Our target is a YbjN domain-containing protein from Oscillatoriales, or possibly one domain of it. The site is a stretch of beta strands and loops with a helical region alongside, and the binder is a 94-residue minibinder. Every structure, gain, loss and tie we discuss is a computational estimate, not a measurement.

Here is the target: MAQQSFETFVRNNCAKAGGNIAKLNHREAMLKFIMDSGIEQILYITKYDSILKFSVPSAAVFDSLDKIPHIISSILLTKNAEYKLGEWCLEKIQGKVVYSLMHNVDMNFVDSGYFVNLVSCLVSECDKFDGFLVEAEVGCANLNTLTG

And here is the starting binder: NRYEDFKKVMERKKKQLIIKALKILAEKGQLTGGLPSNAFKNGEPPTVEELEDLIEYVKKGREKHKGDKEAFKRLSNAILDLEVELERAKKRQQ

Here is the predicted structure of the unmutated complex.
């Protein structure tokens, strides 16, 4: 009996969700999505045994936990209770703390419909959050946060 | 390493968001200059294609504000600054 590999799984589903594969091996995928906003959202999938970890890092990146804006964390926790799929997390990536929209699920439970729905929600909500960051920077006429 | 190319990915996203912010300011008639002074010092500067698209977008915003003399002047100055940046980008391609 043939088992679907992680690579085959990603190849079969990525284009259905409107994405393009930027990198793919047996444990990791990096998918690119061009949003209607014109912004490219990047989605990472990491496989731990049968569990897939989906992550869409936002533009809100900080040097450490003591630098994060707690009001933003509270807002995102409130949004987590509203979502059907996806959870905002503070994710540590290469020594930085990032607001990432994430979700874990067993690969065996993910058909194409679930994949498309999950991925679409993650990239769309992250894109909305990045758009909020842009509007906040424009309102202050100060773009230094986005640059730094 | 987990999340290969993360630094490059985030630099590109930040570039796209800065360009979007400049477009929003142009729509409002509030764009006063070219590129922010420190916006790209740690990443890839805008390409020729990105600058051409941005300049065209600002020109359209200027037309929307042709009845507002101060906004028209601000956007005209911003276009001149962006055209200087475009020439710099063209030289980088040589």
């Amino acid at each position: 009996m043939a088992q679907q590999s992680f690579e085959t799984f990603v190849r079969n589903n990525c284009a259905k969700a409107g994405g393009n594969i930027a990198k793919l091996n047996h444990r990791e995928a990096m998918l690119k999505f061009i949003m209607d906003s014109g912004i490219e959202q990047i989605l990472y999938i990491t496989k731990y045994d049968s569990i897939l970890k989906f992550s869409v890092p936002s533009a809100a990146v900080f040097d450490s936990l003591d630098k994060i804006p707690h009001i933003i964390s509270s807002i995102l926790l409130t949004k987590n209770a509203e979502y059907k799929l996806g959870e905002w997390c503070l994710e540590k990536i290469q020594g930085k703390v990032v607001y990432s929209l994430m979700h874990n699920v067993d690969m065996n439970f993910v058909d194409s419909g679930y994949f498309v729905n999950l991925v679409s929600c993650l990239v769309s909500e992250c894109d909305k959050f990045d758009g909020f960051l842009v509007e906040a920077e424009v309102g202050c006429a100060n773009l230094n946060t986005l640059t730094g | 390493n987990r999340y290969e190319d993360f630094k490059k990915v985030m630099e590109r996203k930040k570039k796209q968001l800065i360009i979007k912010a400049l477009k929003i300011l142009a729509e409002k008639g509030q764009l006063t200059g070219g590129l922010p002074s420190n916006a790209f010092k740690n990443g890839e500067p805008p390409t020729v294609e990105e600058l051409e698209d941005l300049i065209e977008y600002v020109k359209k915003g200027r037309e929307k504000h042709k009845g507002d003399k101060e906004a028209f002047k601000r956007l005209s100055n911003a276009i001149l600054d962006l055209e200087v940046e475009l020439e710099r980008a063209k030289k980088r391609q040589q």

At the outset, the binder's N-terminal loop lies on the target's strands, while its first helix runs past target P57 and I39 toward the helix bearing D130, V134 and V138. Every substitution is in the binder, and each mutant is made from the best design so far.

## Mutant 1: K14E

If the binder takes on K14E, its engagement with the target is predicted to be impaired. The lysine, in the first helix, only grazes target A59, L146 and G148, and glutamate makes no lasting contact. Binder L17 also leaves target D130. Negative charge may be unwelcome near that acidic residue.

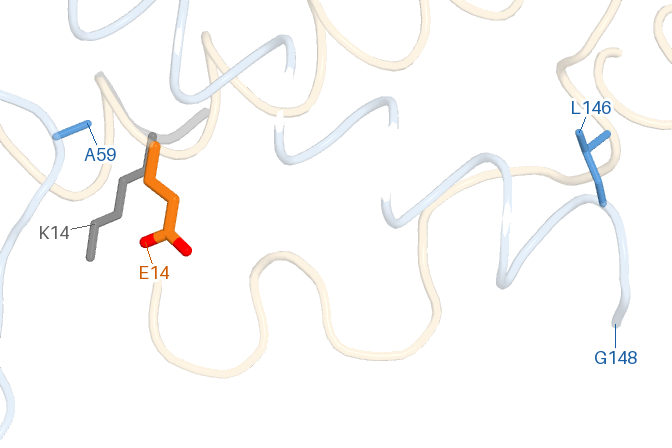
K14E beside target A59, L146 and G148, with the old side chain gray, the new one orange and the target blue. Only one of the repeated predictions is pictured each time, with dashes for its possible hydrogen bonds; a bond that most other predictions lack is treated as absent in the text.

## Mutant 2: D5E and K20R

With D5E and K20R in place, the modelled binding is worse than for the best design so far. In the binder's loop, position 5 trades a salt bridge to target K23 for contact with M30, while the helical arginine settles against target V134. Binder Y3 loses its hold on target Y44 and E91, which may be the cost, though we cannot pin it on either substitution.

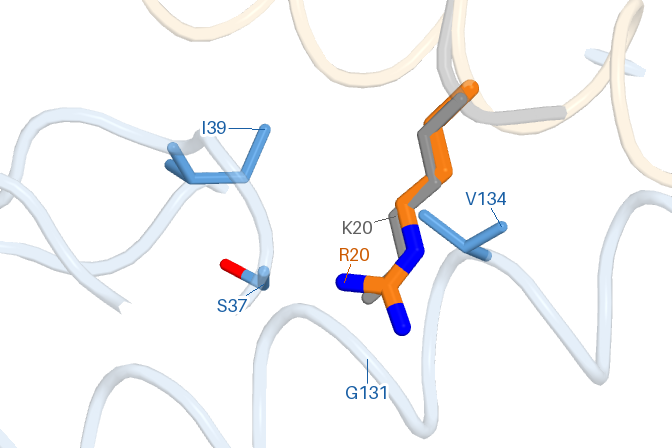
K20R with target S37, I39, G131 and V134.

## Mutant 3: E4D and D5R

Next come E4D and D5R, and this binder is expected to bind about as strongly as the best design so far. D4 keeps the salt bridge to target K23 and adds a backbone hydrogen bond to target Y44. R5 gives up its own bridge but reaches target M30 and the backbone of A22. So the bridge from position 5 looks replaceable, at least in this pairing.

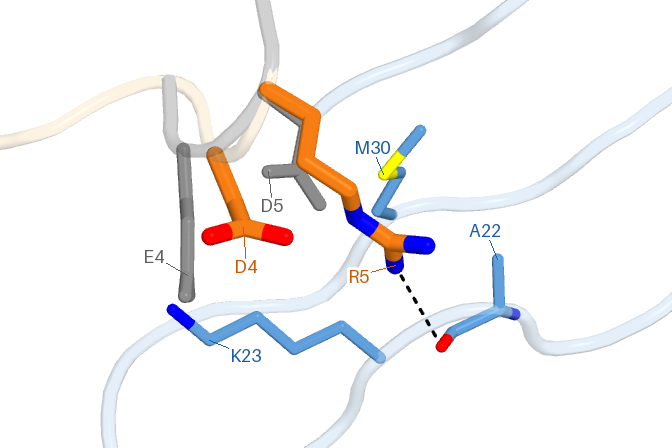
E4D and D5R with target A22, K23 and M30.

## Mutant 4: R2Y and L17M

For R2Y with L17M, predicted affinity rises. Tyrosine removes a positive charge near target K53 and rests against target Q94. Next door, binder N1 gains hydrogen bonds to target K53, E91 and the backbone of K92.

In the helix, methionine keeps leucine's contacts with target I39, D130 and V134, and picks up A59 and L133 in place of L146. Relieved repulsion and a flexible hydrophobic side chain could each help, but we only see them together. We carry both forward.

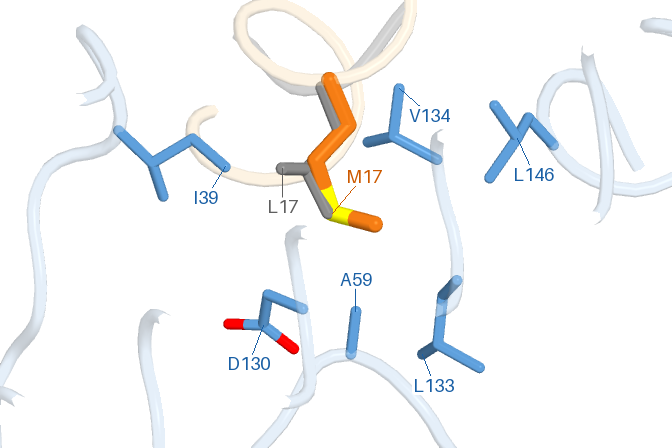
L17M with target I39, A59, D130, L133, V134 and L146.

## Mutant 5: Q16N

Give the binder Q16N, and its engagement will likely be impaired. Glutamine lies against target I39 and E40 and hydrogen-bonds to the E40 backbone, whereas asparagine just brushes target G38 and E40. The amide is the same, but one carbon less apparently leaves it out of reach.

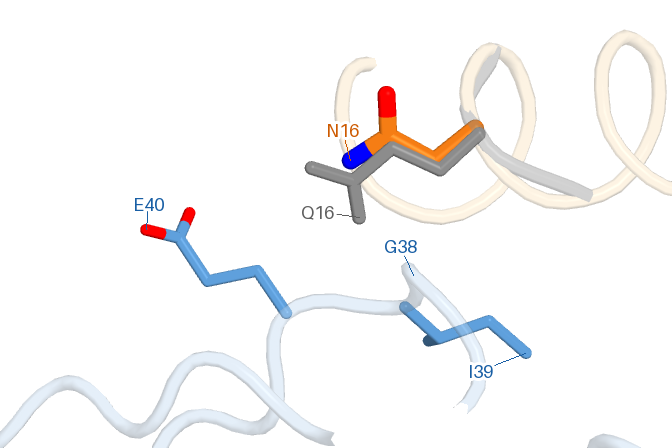
Q16N with target G38, I39 and E40.

## Mutant 6: K13F

With K13F, predicted engagement is far worse, and the binder cannot be placed reliably. The lysine lies along target I39 and A59, hydrogen-bonds to target Q41 and the P57 backbone, and forms a salt bridge with target D130. A phenyl ring offers neither hydrogen bonds nor charge, so we probably lose an anchor.

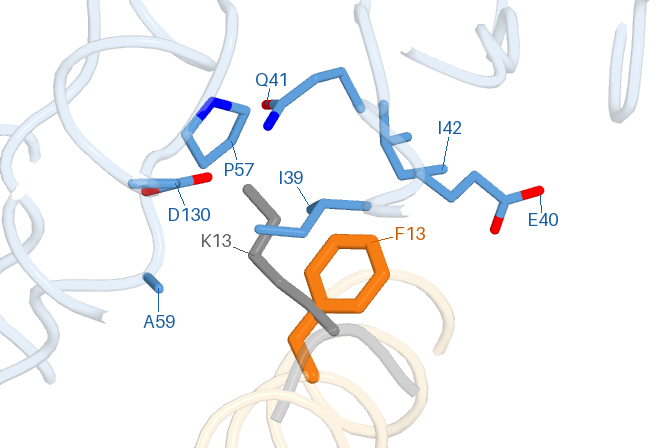
K13F with target I39, Q41, P57, A59 and D130.

## Mutant 7: V9Q and M17F

Now take V9Q with M17F, which is computed to bind far more weakly than the best design so far. Glutamine keeps valine's contact with target I42 and adds M30. Phenylalanine gains target G131 but loses A59 and L133. The binder shifts, and its N1 hydrogen bonds disappear. A rigid ring may fit poorly here, or a polar group may suit position 9 badly; this pair cannot tell us which.

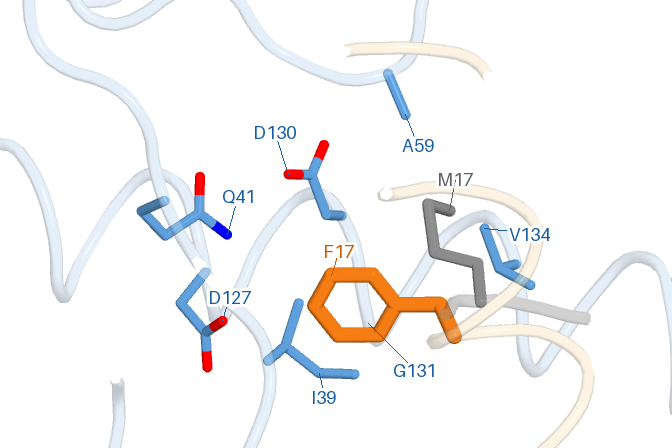
M17F with target I39, A59, D130, G131 and V134.

## Mutant 8: Y3L and F6L

For Y3L with F6L, predicted affinity falls far below the best design so far. Binder Y3 spreads across target Y44, S55, E91 and I93 and hydrogen-bonds to E91. Leucine, lacking the ring and hydroxyl, touches only target I93 and Q94. L6 retains target P57 and I93 and adds Y44, but binder N1 loses its hydrogen bonds. Together, the aromatic rings seem to seat this end of the binder.

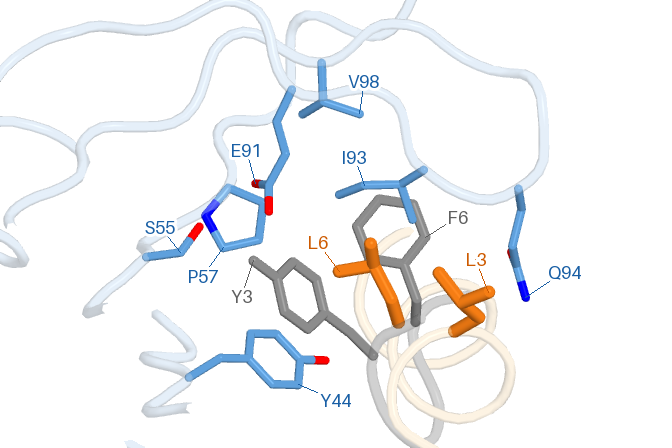
Y3L and F6L with target Y44, S55, P57, E91, I93 and Q94.

## Mutant 9: K28R

If we introduce K28R, engagement will likely be preserved. Farther along the first helix, lysine skims target V138, while arginine forms a salt bridge with target E135. Such a peripheral bridge may add little because water competes for both charges. We keep lysine.

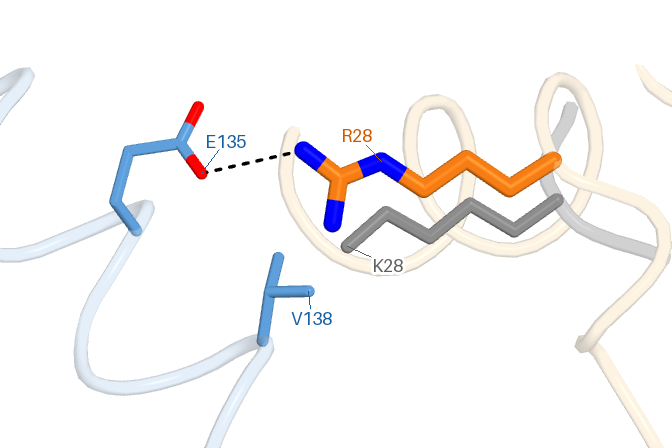
K28R with target E135 and V138.

## Mutant 10: F6V

With F6V in place, the modelled binding is far worse. Like phenylalanine, valine touches target P57 and I93, and it even adds contact and a backbone hydrogen bond with target Y44. Yet binder N1 again loses its hydrogen bonds. This mutant isolates position 6, and suggests that the ring's size and shape help position the neighboring loop.

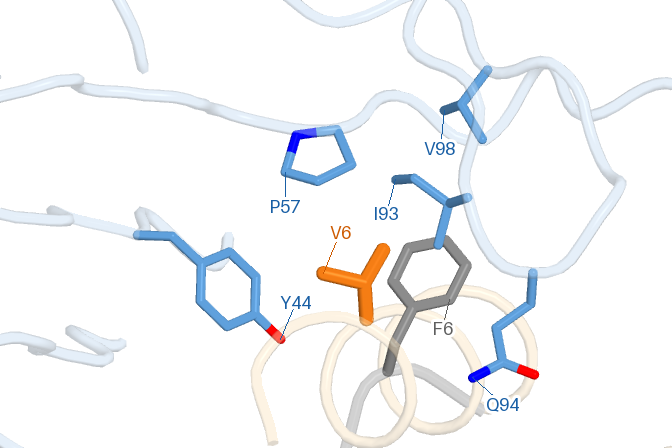
F6V with target Y44, P57, I93 and V98.

## Mutant 11: Y3K and Q16N

We turn to Y3K with Q16N, expected to bind more weakly than the best design so far. Lysine touches target I93 and Q94, but loses tyrosine's contacts with Y44, S55 and E91, forming no salt bridge to the latter. Asparagine again misses the target's E40 backbone, and binder N1 lets go. Since Q16N is costly alone, the share due to Y3K is uncertain.

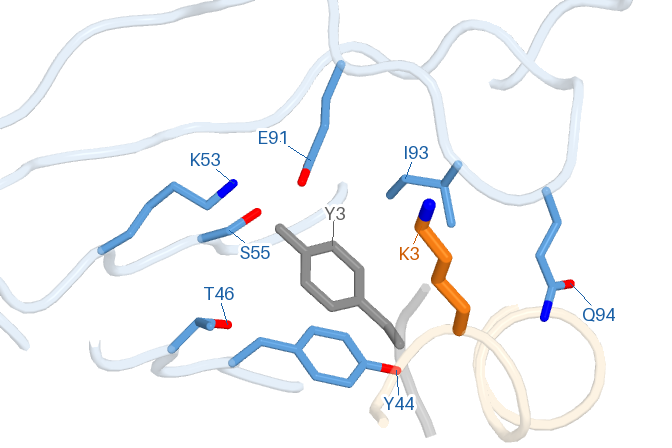
Y3K with target Y44, S55, E91, I93 and Q94.

## Mutant 12: I18W

For I18W, predicted affinity matches the best design so far. Isoleucine meets target L146 and T147, and tryptophan meets target L143 instead. This looks like an even exchange of hydrophobic contact, and isoleucine stays.

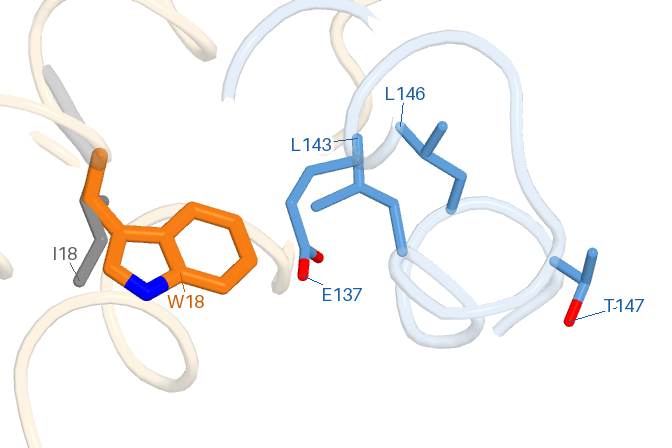
I18W with target L143, L146 and T147.

## Mutant 13: K13T

Should the binder take on K13T, engagement is predicted to be severely impaired, with no dependable placement on the target. Threonine can hydrogen-bond, but it is short and uncharged. Taken with phenylalanine, this suggests that reaching target Q41, P57 and D130 takes a long side chain with a positive tip.

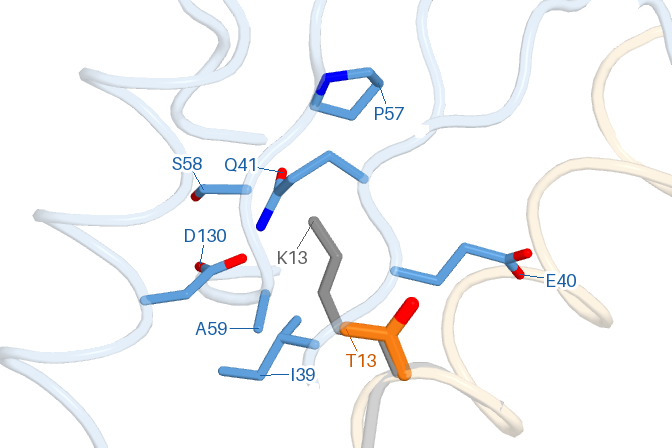
K13T with target I39, Q41, P57, A59 and D130.

## Mutant 14: N38D

With N38D, the target is engaged about as well as before in the model. This asparagine, in the binder's second helix, hardly reaches target T147, and aspartate has no stable partner. The position seems too marginal to matter much, so we leave it unchanged.

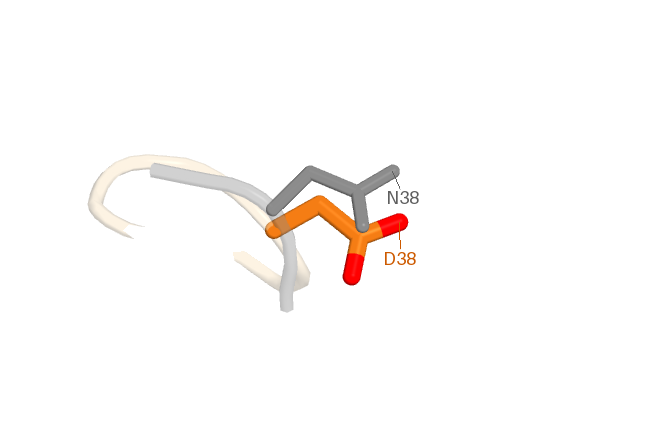
N38D, with no target residue close enough to draw.

## Mutant 15: L22E and A39V

Consider L22E with A39V: predicted binding is far weaker, and no trustworthy complex emerges. Binder L22 only grazes target L143, and binder A39 grazes target T147, so those contacts hardly explain it. Adding charge to the first helix or bulk to the second might disturb the binder's own packing.

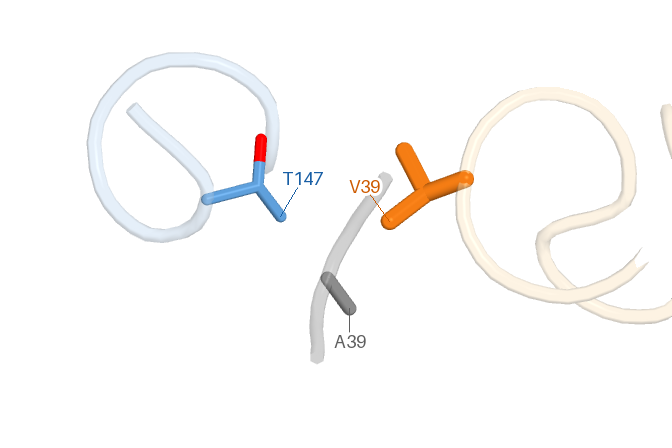
A39V, laid onto the earlier design's pose, with target T147.

## Mutant 16: F6M and N38T

For F6M with N38T, computed affinity decreases. Methionine keeps target P57 and I93 and adds Y44, while threonine makes no lasting contact. The binder shifts and its N1 hydrogen bonds are lost, as with every replacement of F6. That makes F6M the likelier cause, though it is not isolated here.

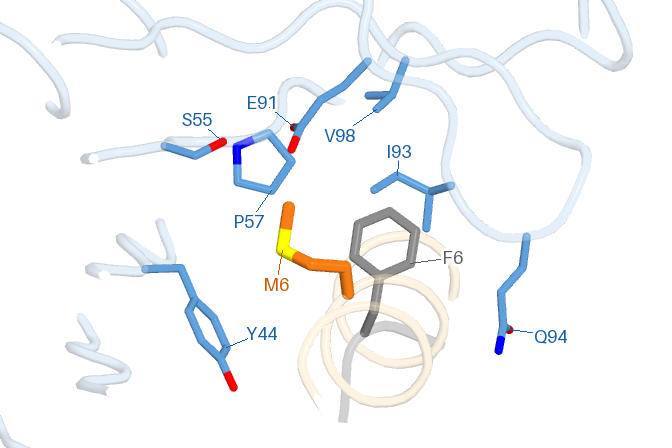
F6M with target Y44, P57, I93 and V98.

## Mutant 17: E11R

If the binder takes on E11R, its engagement will likely be enhanced. Neither side chain at this first-helix position makes steady contact with the target, although binder A21 now meets target L143. The contacts offer no clear explanation; the effect could be electrostatic or act through the helix itself. This becomes the best design so far.

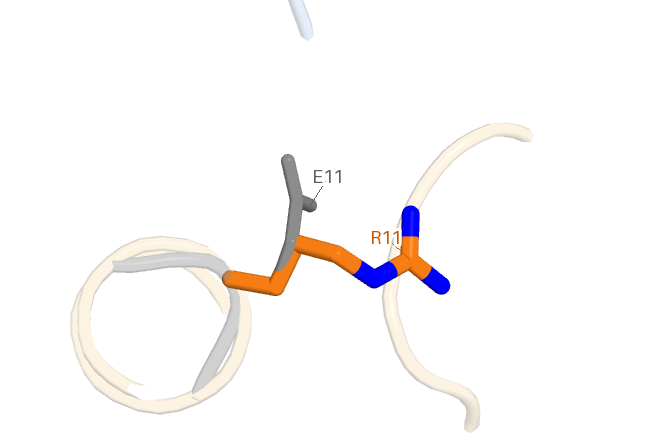
E11R, with no target residue close enough to draw.

## Mutant 18: G34K

With G34K in place, predicted engagement is about equal to the best design so far. Neither glycine nor lysine in this binder loop holds on to the target. Elsewhere, binder Y2 gains target E28 and binder I18 loses target T147, to no apparent net effect. We keep glycine.

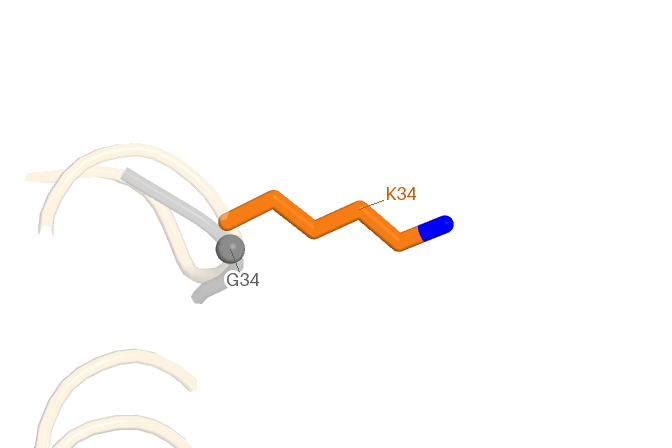
G34K, with no target residue close enough to draw.

## What this target wants

The best design overall carries R2Y, L17M and E11R. Its interface is modelled with confidence, and it is predicted to bind far better than the start.

Here is its sequence: NYYEDFKKVMRRKKKQMIIKALKILAEKGQLTGGLPSNAFKNGEPPTVEELEDLIEYVKKGREKHKGDKEAFKRLSNAILDLEVELERAKKRQQ

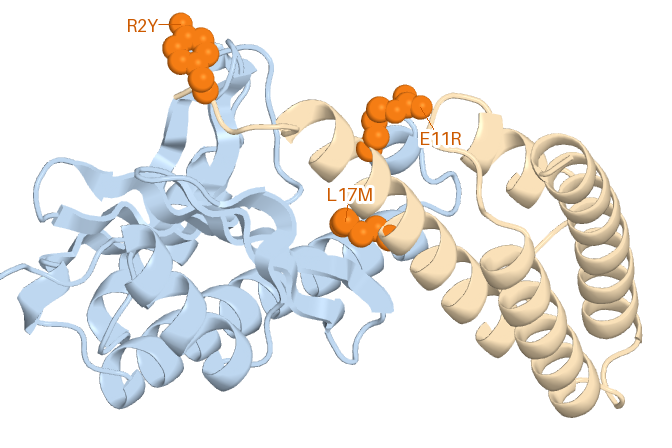
The final complex, with the target pale blue, the binder pale orange and side chains that differ from the start as orange spheres.

The predictions favor an aromatic pair on the target's strands: binder F6 against target P57, I93 and V98, and, less directly tested, binder Y3 against target Y44 and E91. Beside them, binder N1 hydrogen-bonds to target K53, E91 and K92, and acidic binder residues face target K23.

Along the helix, they favor lysine at binder position 13 for target Q41, P57 and D130, and glutamine at 16 for the target's E40 backbone. A flexible hydrophobic residue at binder position 17 appears to suit target I39, L133 and V134. Methionine there is favored together with tyrosine at 2, and arginine at 11 helps for reasons we cannot see.

They disfavor removing the ring from binder position 6, removing the long, charged side chain at 13, shortening 16, placing glutamate at 14, and combining V9Q with M17F or L22E with A39V. At binder positions 18, 28, 34 and 38, the single substitutions we tried leave predicted binding about where it was.